Mutating a minibinder against RlmB

The target is the bacterial 23S rRNA (guanosine(2251)-2'-O)-methyltransferase RlmB.

Target sequence: MLSKRTKRSGARNNRHAQGGGFVAIDQPDLETILSSTENPFLLVLDGVQDPHNLGACLRTADGAGIHAVIAPRNRAVSITETVSRISCGAAENVPFVRVVNIVRTLELLREHGVNLVGTADGAESTSLYEVDFTGPTALVLGAEGKGIRRLTQENCDQVVRIPMLGRVDCLNVSVATGVCLYEALRQRIGHSK

Starting binder sequence: SDEEKVARNRLKIIIQRVKLAKNEDSLPLIEAMERMLEEPMTAAQLARELESVLAQYQALGLKSLPARHAIEQMKELIARYRRMAAQ

The two are predicted to dock like this:
Amino acid sequence: MLSKRTKRSGARNNRHAQGGGFVAIDQPDLETILSSTENPFLLVLDGVQDPHNLGACLRTADGAGIHAVIAPRNRAVSITETVSRISCGAAENVPFVRVVNIVRTLELLREHGVNLVGTADGAESTSLYEVDFTGPTALVLGAEGKGIRRLTQENCDQVVRIPMLGRVDCLNVSVATGVCLYEALRQRIGHSK
Amino acid sequence: SDEEKVARNRLKIIIQRVKLAKNEDSLPLIEAMERMLEEPMTAAQLARELESVLAQYQALGLKSLPARHAIEQMKELIARYRRMAAQ
């Protein structure tokens, strides 16, 4: 009876070791981050493919004290020299975890008690400013103009919107990341006192 | 323990979700759940209390996404408490 799956542990381990100034961590390393961090503060980028947006998001994540940035392998730009340069050193400090399946990763985060907060417009969304970010938190953002995918949104614990008062109905993803992360940071700084 | 820490965090998320649904009839249920965080209780006691909260919350008939999510999260947490009680 030999239809058992072939293990691929070597390939995953090698990928972990390949970071040229930016740490690319597989899902097993994400569990290590979660177990070693008392109050995780995480960023999930579902569909960010523009290197300028990714670099800016990494820079913002570093500034806000994000413990890991998570993105899918198949729909994320890899860490290139361009992304590293745009990130202004964040690539050397913030773990960048590339995952095979975003939904399964969200499930893992929930099992560790992480509050999953997605961003989207809609009748069911709550204002960003009404959500409690002081505990374990993952902010889940998607591509500009598309937002997070429906299945991703369905796997979040709650969905927030950034209040928009003008005719424009969305922000660039790197700007939205900044707004969301720094509101969360504002609360988290006050809580730790 | 790690399991107790995760369970407490899940309960905090549920409380926040129910508060965000902004239904005044749920206030006694919020208070009951807050007592679950504050008072020493066994996993078996926590499961029973949350089962009572879930039944009462469902009886409110709320249809919003926050309410539906809170219901599912309560069910998952009850299952977790029951597993913890069986250890």
């Amino acid at each position: 009876m030999l239809s058992k799956r072939t293990k691929r542990s070597g390939a995953r381990n090698n990928r972990h070791a390949q970071g040229g100034g930016f740490v690319a961590i597989d899902q097993p390393d994400l569990e290590t981050i979660l177990s070693s961090t008392e109050n995780p503060f995480l960023l999930v980028l579902d569909g960010v493919q523009d290197p300028h947006n990714l670099g800016a998001c990494l820079r913002t994540a570093d500034g806000a004290g994000i413990h890991a940035v998570i993105a899918p392998r198949n729909r994320a730009v890899s860490i290139t020299e361009t992304v590293s340069r745009i990130s202004c050193g964040a690539a050397e400090n913030v773990p960048f975890v590339r995952v095979v399946n975003i939904v399964r990763t969200l499930e893992l985060l929930r099992e560790h008690g992480v509050n999953l907060v997605g961003t989207a417009d809609g009748a069911e969304s709550t204002s960003l400013y009404e959500v409690d970010f002081t505990g374990p938190t993952a902010l889940v953002l998607g591509a500009e103009g598309k937002g997070i995918r429906r299945l991703t949104q369905e796997n979040c614990d709650q969905v927030v919107r950034i209040p928009m008062l003008g005719r424009v109905d969305c922000l660039n993803v790197s700007v939205a990341t900044g707004v969301c992360l720094y509101e969360a940071l504002r609360q988290r700084i006050g809580h730790s006192k | 323990s790690d399991e107790e820490k995760v369970a407490r965090n899940r309960l905090k998320i549920i409380i926040q979700r129910v508060k965000l649904a902004k239904n005044e009839d749920s206030l006694p249920l919020i208070e009951a759940m807050e007592r679950m965080l504050e008072e020493p209780m066994t996993a078996a006691q926590l499961a029973r209390e949350l089962e009572s909260v879930l039944a009462q919350y469902q009886a409110l008939g709320l249809k919003s996404l926050p309410a539906r999510h809170a219901i599912e999260q309560m069910k998952e947490l009850i299952a977790r408490y029951r597993r913890m009680a069986a250890q």

All structures and effects on binding described here are a prediction model's presumably reasonable guesses, and none has been measured.

The first mutant changes Arg17 to Asn in helix 1 of the binder. Its predicted affinity far exceeds that of the starting design. The starting binder cannot be placed reliably on the target, whereas Asn17 hydrogen bonds to the backbone of target Asp157 and to target Gln158. A short amide can donate and accept hydrogen bonds at close range, and it probably fits where the much longer arginine does not. This mutant becomes the working design.

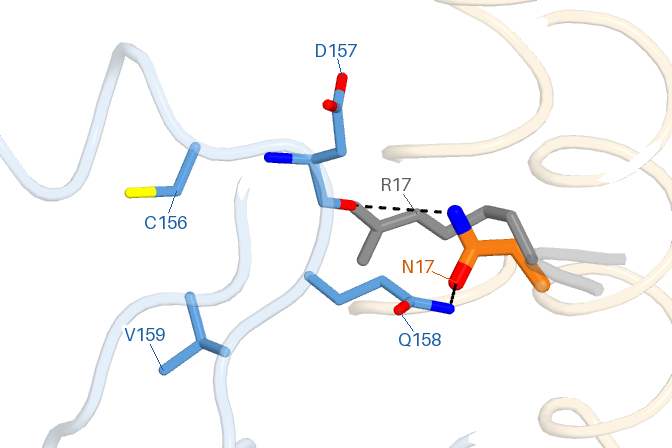
Arg17 to Asn beside target Asp157 and Gln158, with the old side chain in gray, the new one in orange and target residues in blue. Here and below, any dashes link polar atoms that lie close in one sampled model; the text counts only contacts that most of the models share.

The next mutant combines Gln16 to Leu in helix 1 with Gln73 to Arg, Glu76 to Phe and Arg80 to Ala in helix 4. With these mutations, the binder is expected to bind far less tightly. Beforehand, Gln73 hydrogen bonds to the backbone of target Asp157, while the other three residues only graze the target. Afterward, there is no dependable binding arrangement, so the contacts cannot tell us which mutation is responsible. The working design stays as it is.

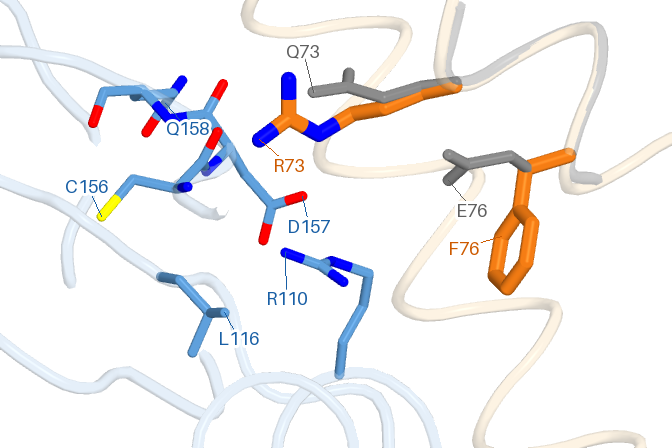
Gln73 to Arg and Glu76 to Phe, laid onto the earlier design's pose, near target Arg110 and Asp157.

Another mutant brings together Ile13 to Phe and Leu20 to Glu in helix 1, Lys22 to Arg in the following loop, and Arg68 to Asp in helix 4. My read of the prediction is a large loss in affinity. In the working design, Ile13 rests against target Asn115 and Leu20 against target Thr126, while Lys22 and Arg68 form salt bridges with target Glu130 and Glu124, respectively. The mutant has no convincing placement. A bulky ring at position 13 or new negative charges facing an acidic surface could each be at fault, and the set is dropped.

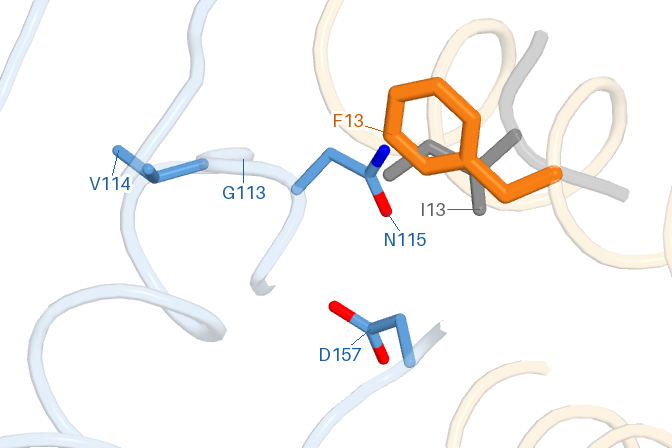
Ile13 to Phe near target Asn115 and Asp157.

Next comes His69 to Lys in helix 4. Following this mutation, predicted binding is enhanced. His69 hydrogen bonds to the backbone of target Asp157 and lies against that residue and Gln158. Lys69 instead bonds to the backbone of target Gln153, Glu154 and Cys156, where a helix ends. Carbonyl oxygens left exposed at the end of a helix suit a positively charged amine, which may explain the gain. Although binder Arg10 loses its contact with target Gly113, Lys69 joins the working design.

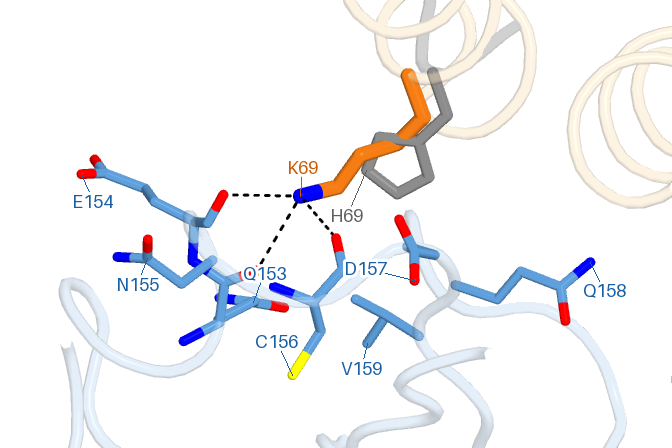
His69 to Lys beside target Gln153, Glu154, Cys156 and Asp157.

The next mutant carries Val6 to Ala, Arg10 to Met and Asn17 to Ser in helix 1, plus Arg68 to His in helix 4. Computed affinity is essentially unchanged. Ala6 keeps valine's contact with target His112 but not with Gly113. Met10 gives up a salt bridge to target Asp157, and His68 gives up one to target Glu124. Ser17 still hydrogen bonds to target Gln158, though no longer to the Asp157 backbone. Meanwhile, binder Gln16 settles against target Val131 and Asp132 and bonds to the latter's backbone. Either this offsets the losses or the lost contacts matter little. None of these mutations is kept.

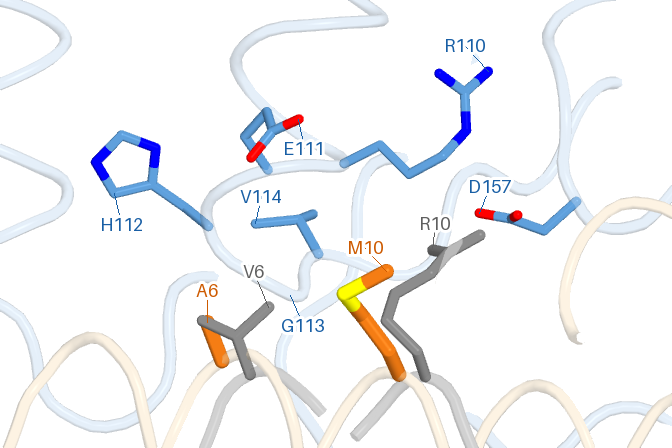
Val6 to Ala and Arg10 to Met near target Arg110, His112, Gly113 and Asp157.

Now consider Asp2 to Tyr in helix 1, Asn23 to His in a loop, Gln58 to Glu in helix 3 and Gln73 to Arg in helix 4. The modelled verdict is improved binding. Asp2 has no lasting contact, but Tyr2 lies against target Ser35 and His112 and hydrogen bonds to the histidine. Arg73 replaces glutamine's hydrogen bonding to target Asp157 with a salt bridge, and it also leans on target Arg110 despite their like charges. Positions 23 and 58 do not engage the target before or after.

Neighboring contacts shift too. Binder Lys5 meets target Glu38, Gln16 bonds to the backbone of target Asp132, and binder Arg10 leaves target Arg110 and Asp157 for Gly113, which binder Val6 releases. Tyr2 and Arg73 are the likeliest contributors, though neither is tested alone. Arg73 also appeared in an earlier, much poorer mutant, a reminder that a group's result need not apply to each member. All four mutations enter the working design.

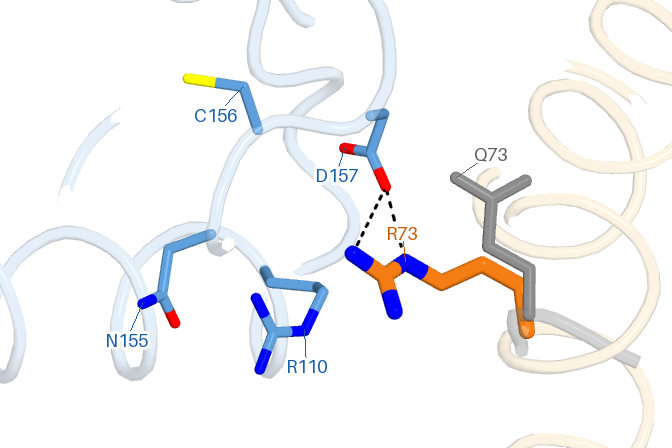
Gln73 to Arg near target Arg110 and Asp157.

The next mutation is Arg80 to Phe in helix 4. Its predicted affinity roughly equals that of the working design. Arg80 hydrogen bonds to the backbone of target Glu111, while phenylalanine has no side-chain donor and finds no stable partner. That bond appears to contribute little. The working design keeps Arg80.

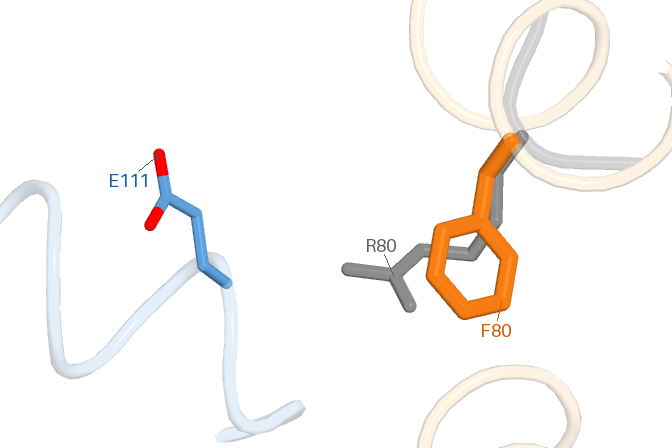
Arg80 to Phe near target Glu111.

With Lys22 to Ile, in the loop after helix 1, the binder is expected to bind about as tightly. The salt bridge to target Glu130 disappears without a replacement, and binder Lys5 stops resting against target Glu38. Salt bridges open to water often add little, since water already stabilizes the separate charges, and that may be the case here. Lys22 stays.

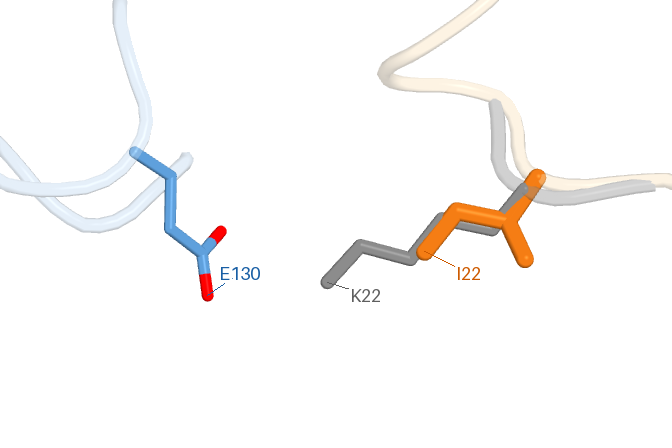
Lys22 to Ile near target Glu130.

For Arg10 to Gln in helix 1, my read of the prediction is no real difference in affinity. Arg10 lies against target Gly113, whereas Gln10 hydrogen bonds to the backbone of target Arg110. Binder Arg73 also bonds to that backbone, and Lys69 nestles against target Cys156 and Asp157. Added contacts evidently need not add up to a better design, and the mutation is not carried forward.

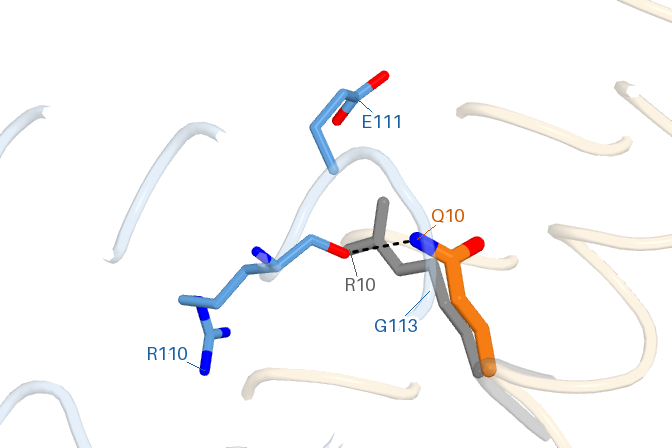
Arg10 to Gln near target Arg110 and Gly113.

Following Gln16 to Ile in helix 1, predicted binding is sharply reduced. Gln16 sits against target Asp132 and hydrogen bonds to its backbone. The isoleucine side chain cannot make that bond and only brushes target Asn115 and Gln158. The effect also spreads: binder Asn17 loses its hydrogen bonds to target Asp157 and Gln158, and binder Leu65 comes off target Val159. Glutamine's reach and polar tip probably help seat this whole region, and Gln16 is retained.

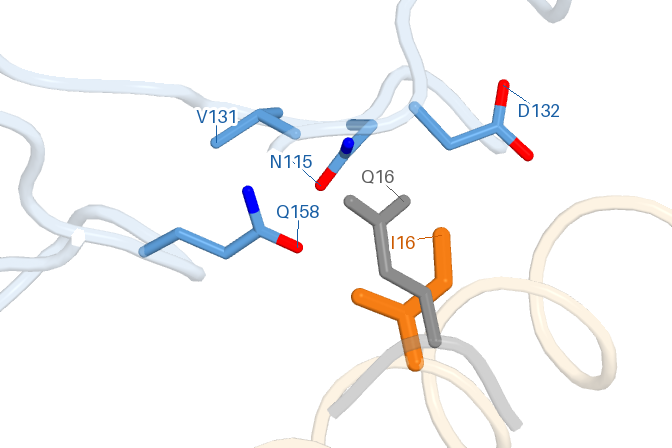
Gln16 to Ile among target Asn115, Val131, Asp132 and Gln158.

After Glu76 to Asp in helix 4, computed affinity is about the same. Glu76 forms a salt bridge with target Arg110, and aspartate, with the same charge but one carbon less, does not maintain it. This pairing seems dispensable. The working design keeps Glu76.

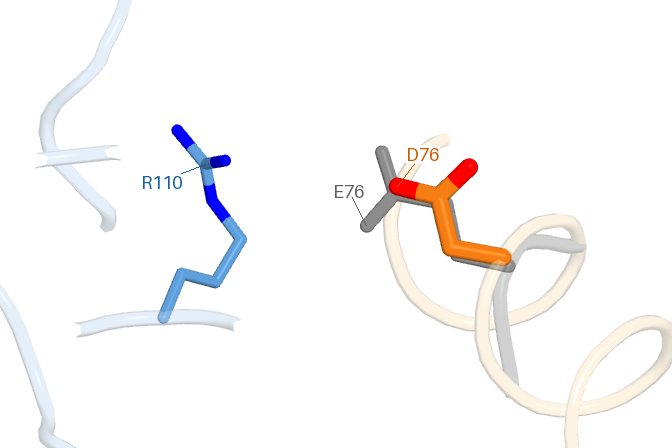
Glu76 to Asp near target Arg110.

For Ile13 to Thr in helix 1, the modelled verdict is steady binding. Both side chains fit against target Asn115 and Asp157, and threonine adds a hydrogen bond to Asn115. Both also branch at the beta carbon, right beside the backbone, so threonine may preserve the useful shape while its hydroxyl makes up for its smaller size. Ile13 stays.

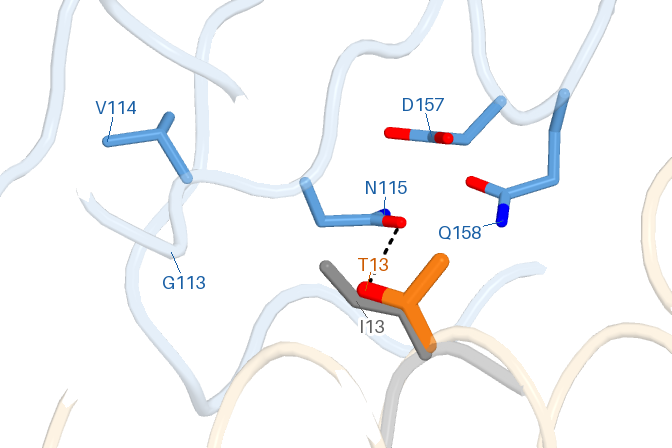
Ile13 to Thr near target Asn115 and Asp157.

The next mutant changes Arg10 to Asp in helix 1. Its predicted affinity about matches that of the working design. Where arginine rests on target Gly113, aspartate only skims Gly113 and target Arg110. Elsewhere, the backbone of binder Leu65 bonds to target Glu124, Arg73 bonds to the backbone of target Arg110, and Lys69 trades its bond to target Cys156 for contact with Asp157. Tolerance of a charge reversal suggests that position 10 carries little of the interface. The mutation is not adopted.

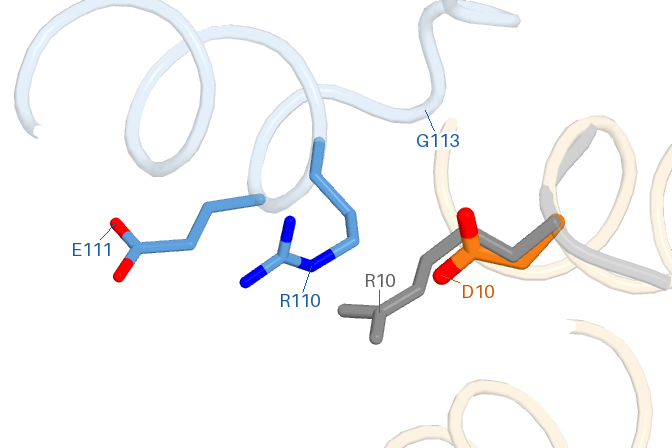
Arg10 to Asp near target Arg110, Glu111 and Gly113.

Another mutant combines Tyr2 to Arg, Gln16 to Asp and Leu20 to Asn in helix 1 with Glu76 to Arg in helix 4. The binder is expected to bind much less tightly. Arg2 keeps a hydrogen bond to target His112 but loses the ring's packing. Asp16 retains the contacts with target Asp132, and Asn20 lies on target Thr126 where leucine lay on Glu130. Asp16 and Asn20 both bond to target Gln158, which binder Asn17 lets go. Arg76 replaces a salt bridge with a like charge beside target Arg110.

Binder Arg10 also shifts from target Gly113 to Arg110, Val114 and Asp157, and Lys5 loses its packing with target Glu38. Repulsion at positions 16 and 76, lost packing and the disturbed Asn17 are all plausible causes, but they cannot be separated. The working design is unchanged.

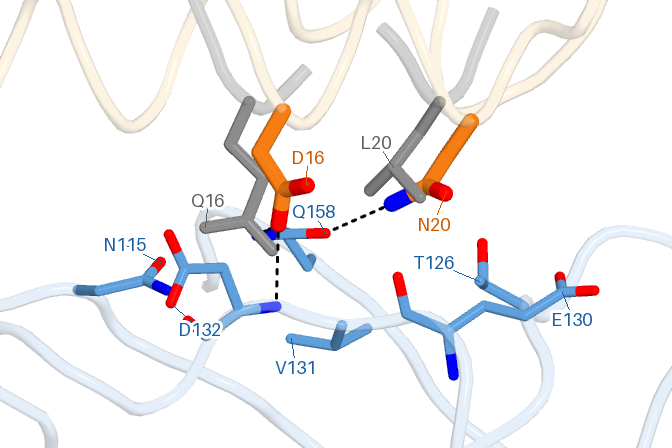
Gln16 to Asp and Leu20 to Asn near target Thr126, Glu130, Asp132 and Gln158.

For Ile13 to Leu in helix 1, my read of the prediction is a large loss in affinity. Leucine keeps the contact with target Asp157 but exchanges Asn115 for Gln158. Binder Arg10 picks up target Arg110 and Asp157, and Gln16 bonds to target Gln158, so the contacts alone do not explain so large a drop. Shape may be the reason: leucine branches one carbon farther out than isoleucine and threonine, both of which sit against target Asn115. Ile13 is retained.

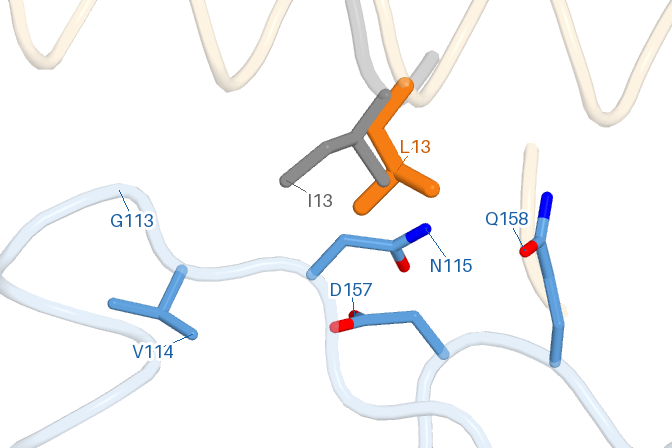
Ile13 to Leu near target Asn115, Asp157 and Gln158.

Following Arg80 to Tyr in helix 4, predicted binding is essentially unaltered. Like phenylalanine, tyrosine gives up the bond to the backbone of target Glu111 and makes no persistent contact. Binder Lys5 and Arg10 also ease off target Glu38 and Gly113, respectively. Position 80 again looks peripheral, and Arg80 stays.

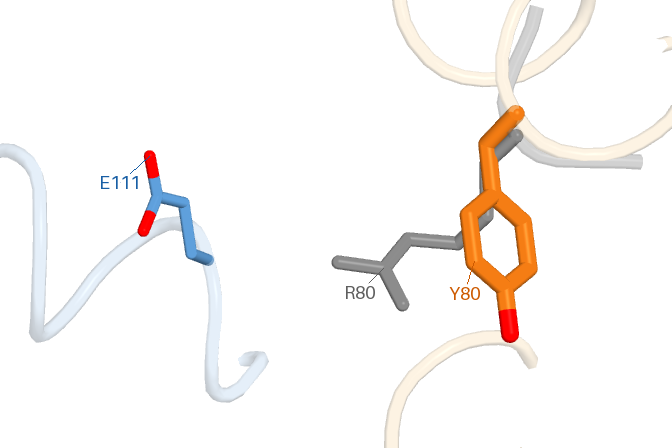
Arg80 to Tyr near target Glu111.

The next mutant joins Asn17 to Asp in helix 1 with Leu65 to Phe, Arg68 to Glu and Arg80 to Asp in helix 4. Computed affinity is greatly reduced. In the working design, Asn17 bonds to target Asp157 and Gln158, Leu65 lies against target Glu124 and Val159, Arg68 pairs with target Glu124, and Arg80 reaches target Glu111. The mutant cannot be positioned with any confidence. Each new carboxylate would face an acidic target residue, so repulsion is a reasonable guess, although the larger Phe65 could also interfere. These mutations are left out.

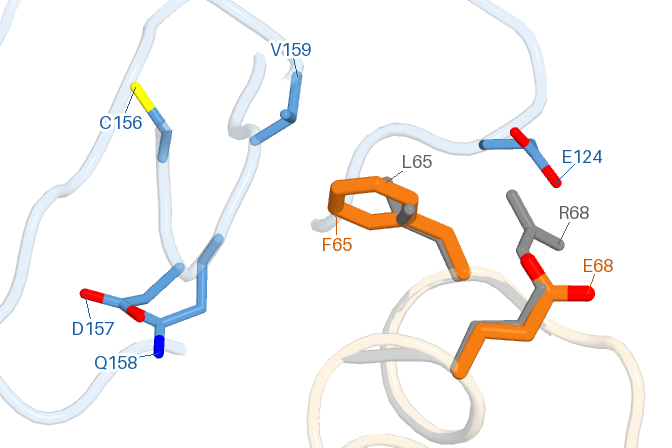
Leu65 to Phe and Arg68 to Glu, laid onto the earlier design's pose, near target Glu124 and Val159.

The best design overall is the working design carrying Asp2 to Tyr, Arg17 to Asn, Asn23 to His, Gln58 to Glu, His69 to Lys and Gln73 to Arg. It has a confidently modelled interface and is predicted to bind far better than the start.

Final binder sequence: SYEEKVARNRLKIIIQNVKLAKHEDSLPLIEAMERMLEEPMTAAQLARELESVLAQYEALGLKSLPARKAIERMKELIARYRRMAAQ

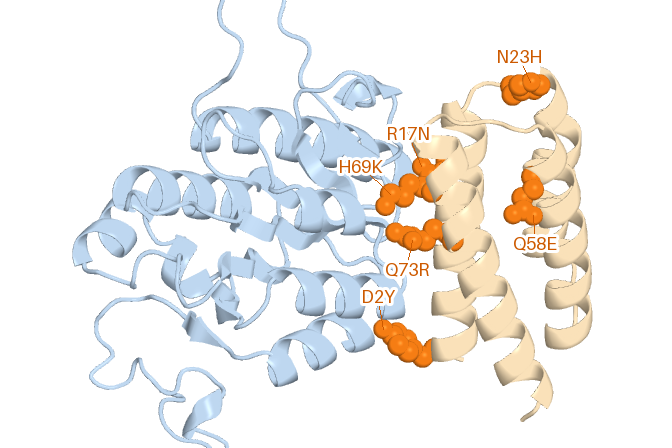
The whole final complex, with the target in pale blue, the binder in pale orange and side chains that differ from the start as orange spheres.

The predictions favor a binder whose helices 1 and 4 meet the target around Asn115, Asp132 and the stretch from Glu154 to Val159, with hydrogen bonds to the target backbone as a recurring feature. Single mutations give the clearest evidence. Binder position 17 favors a short, neutral polar residue such as asparagine, with serine tolerated in one combination. Position 16 favors glutamine, position 13 a beta-branched isoleucine or threonine, and position 69 a lysine that reaches the end of the target helix. Tyrosine at position 2, against target His112, and arginine at position 73, against target Asp157, are supported only as part of a group.

Binder positions 10, 22 and 80 accept the single substitutions tried, and position 76 accepts a shorter acid, so their contacts appear optional. The predictions argue most directly against arginine at 17, isoleucine at 16 and leucine at 13. With less certainty, because the evidence comes from combined mutations, they also argue against placing several new negative charges opposite this largely acidic face of the target.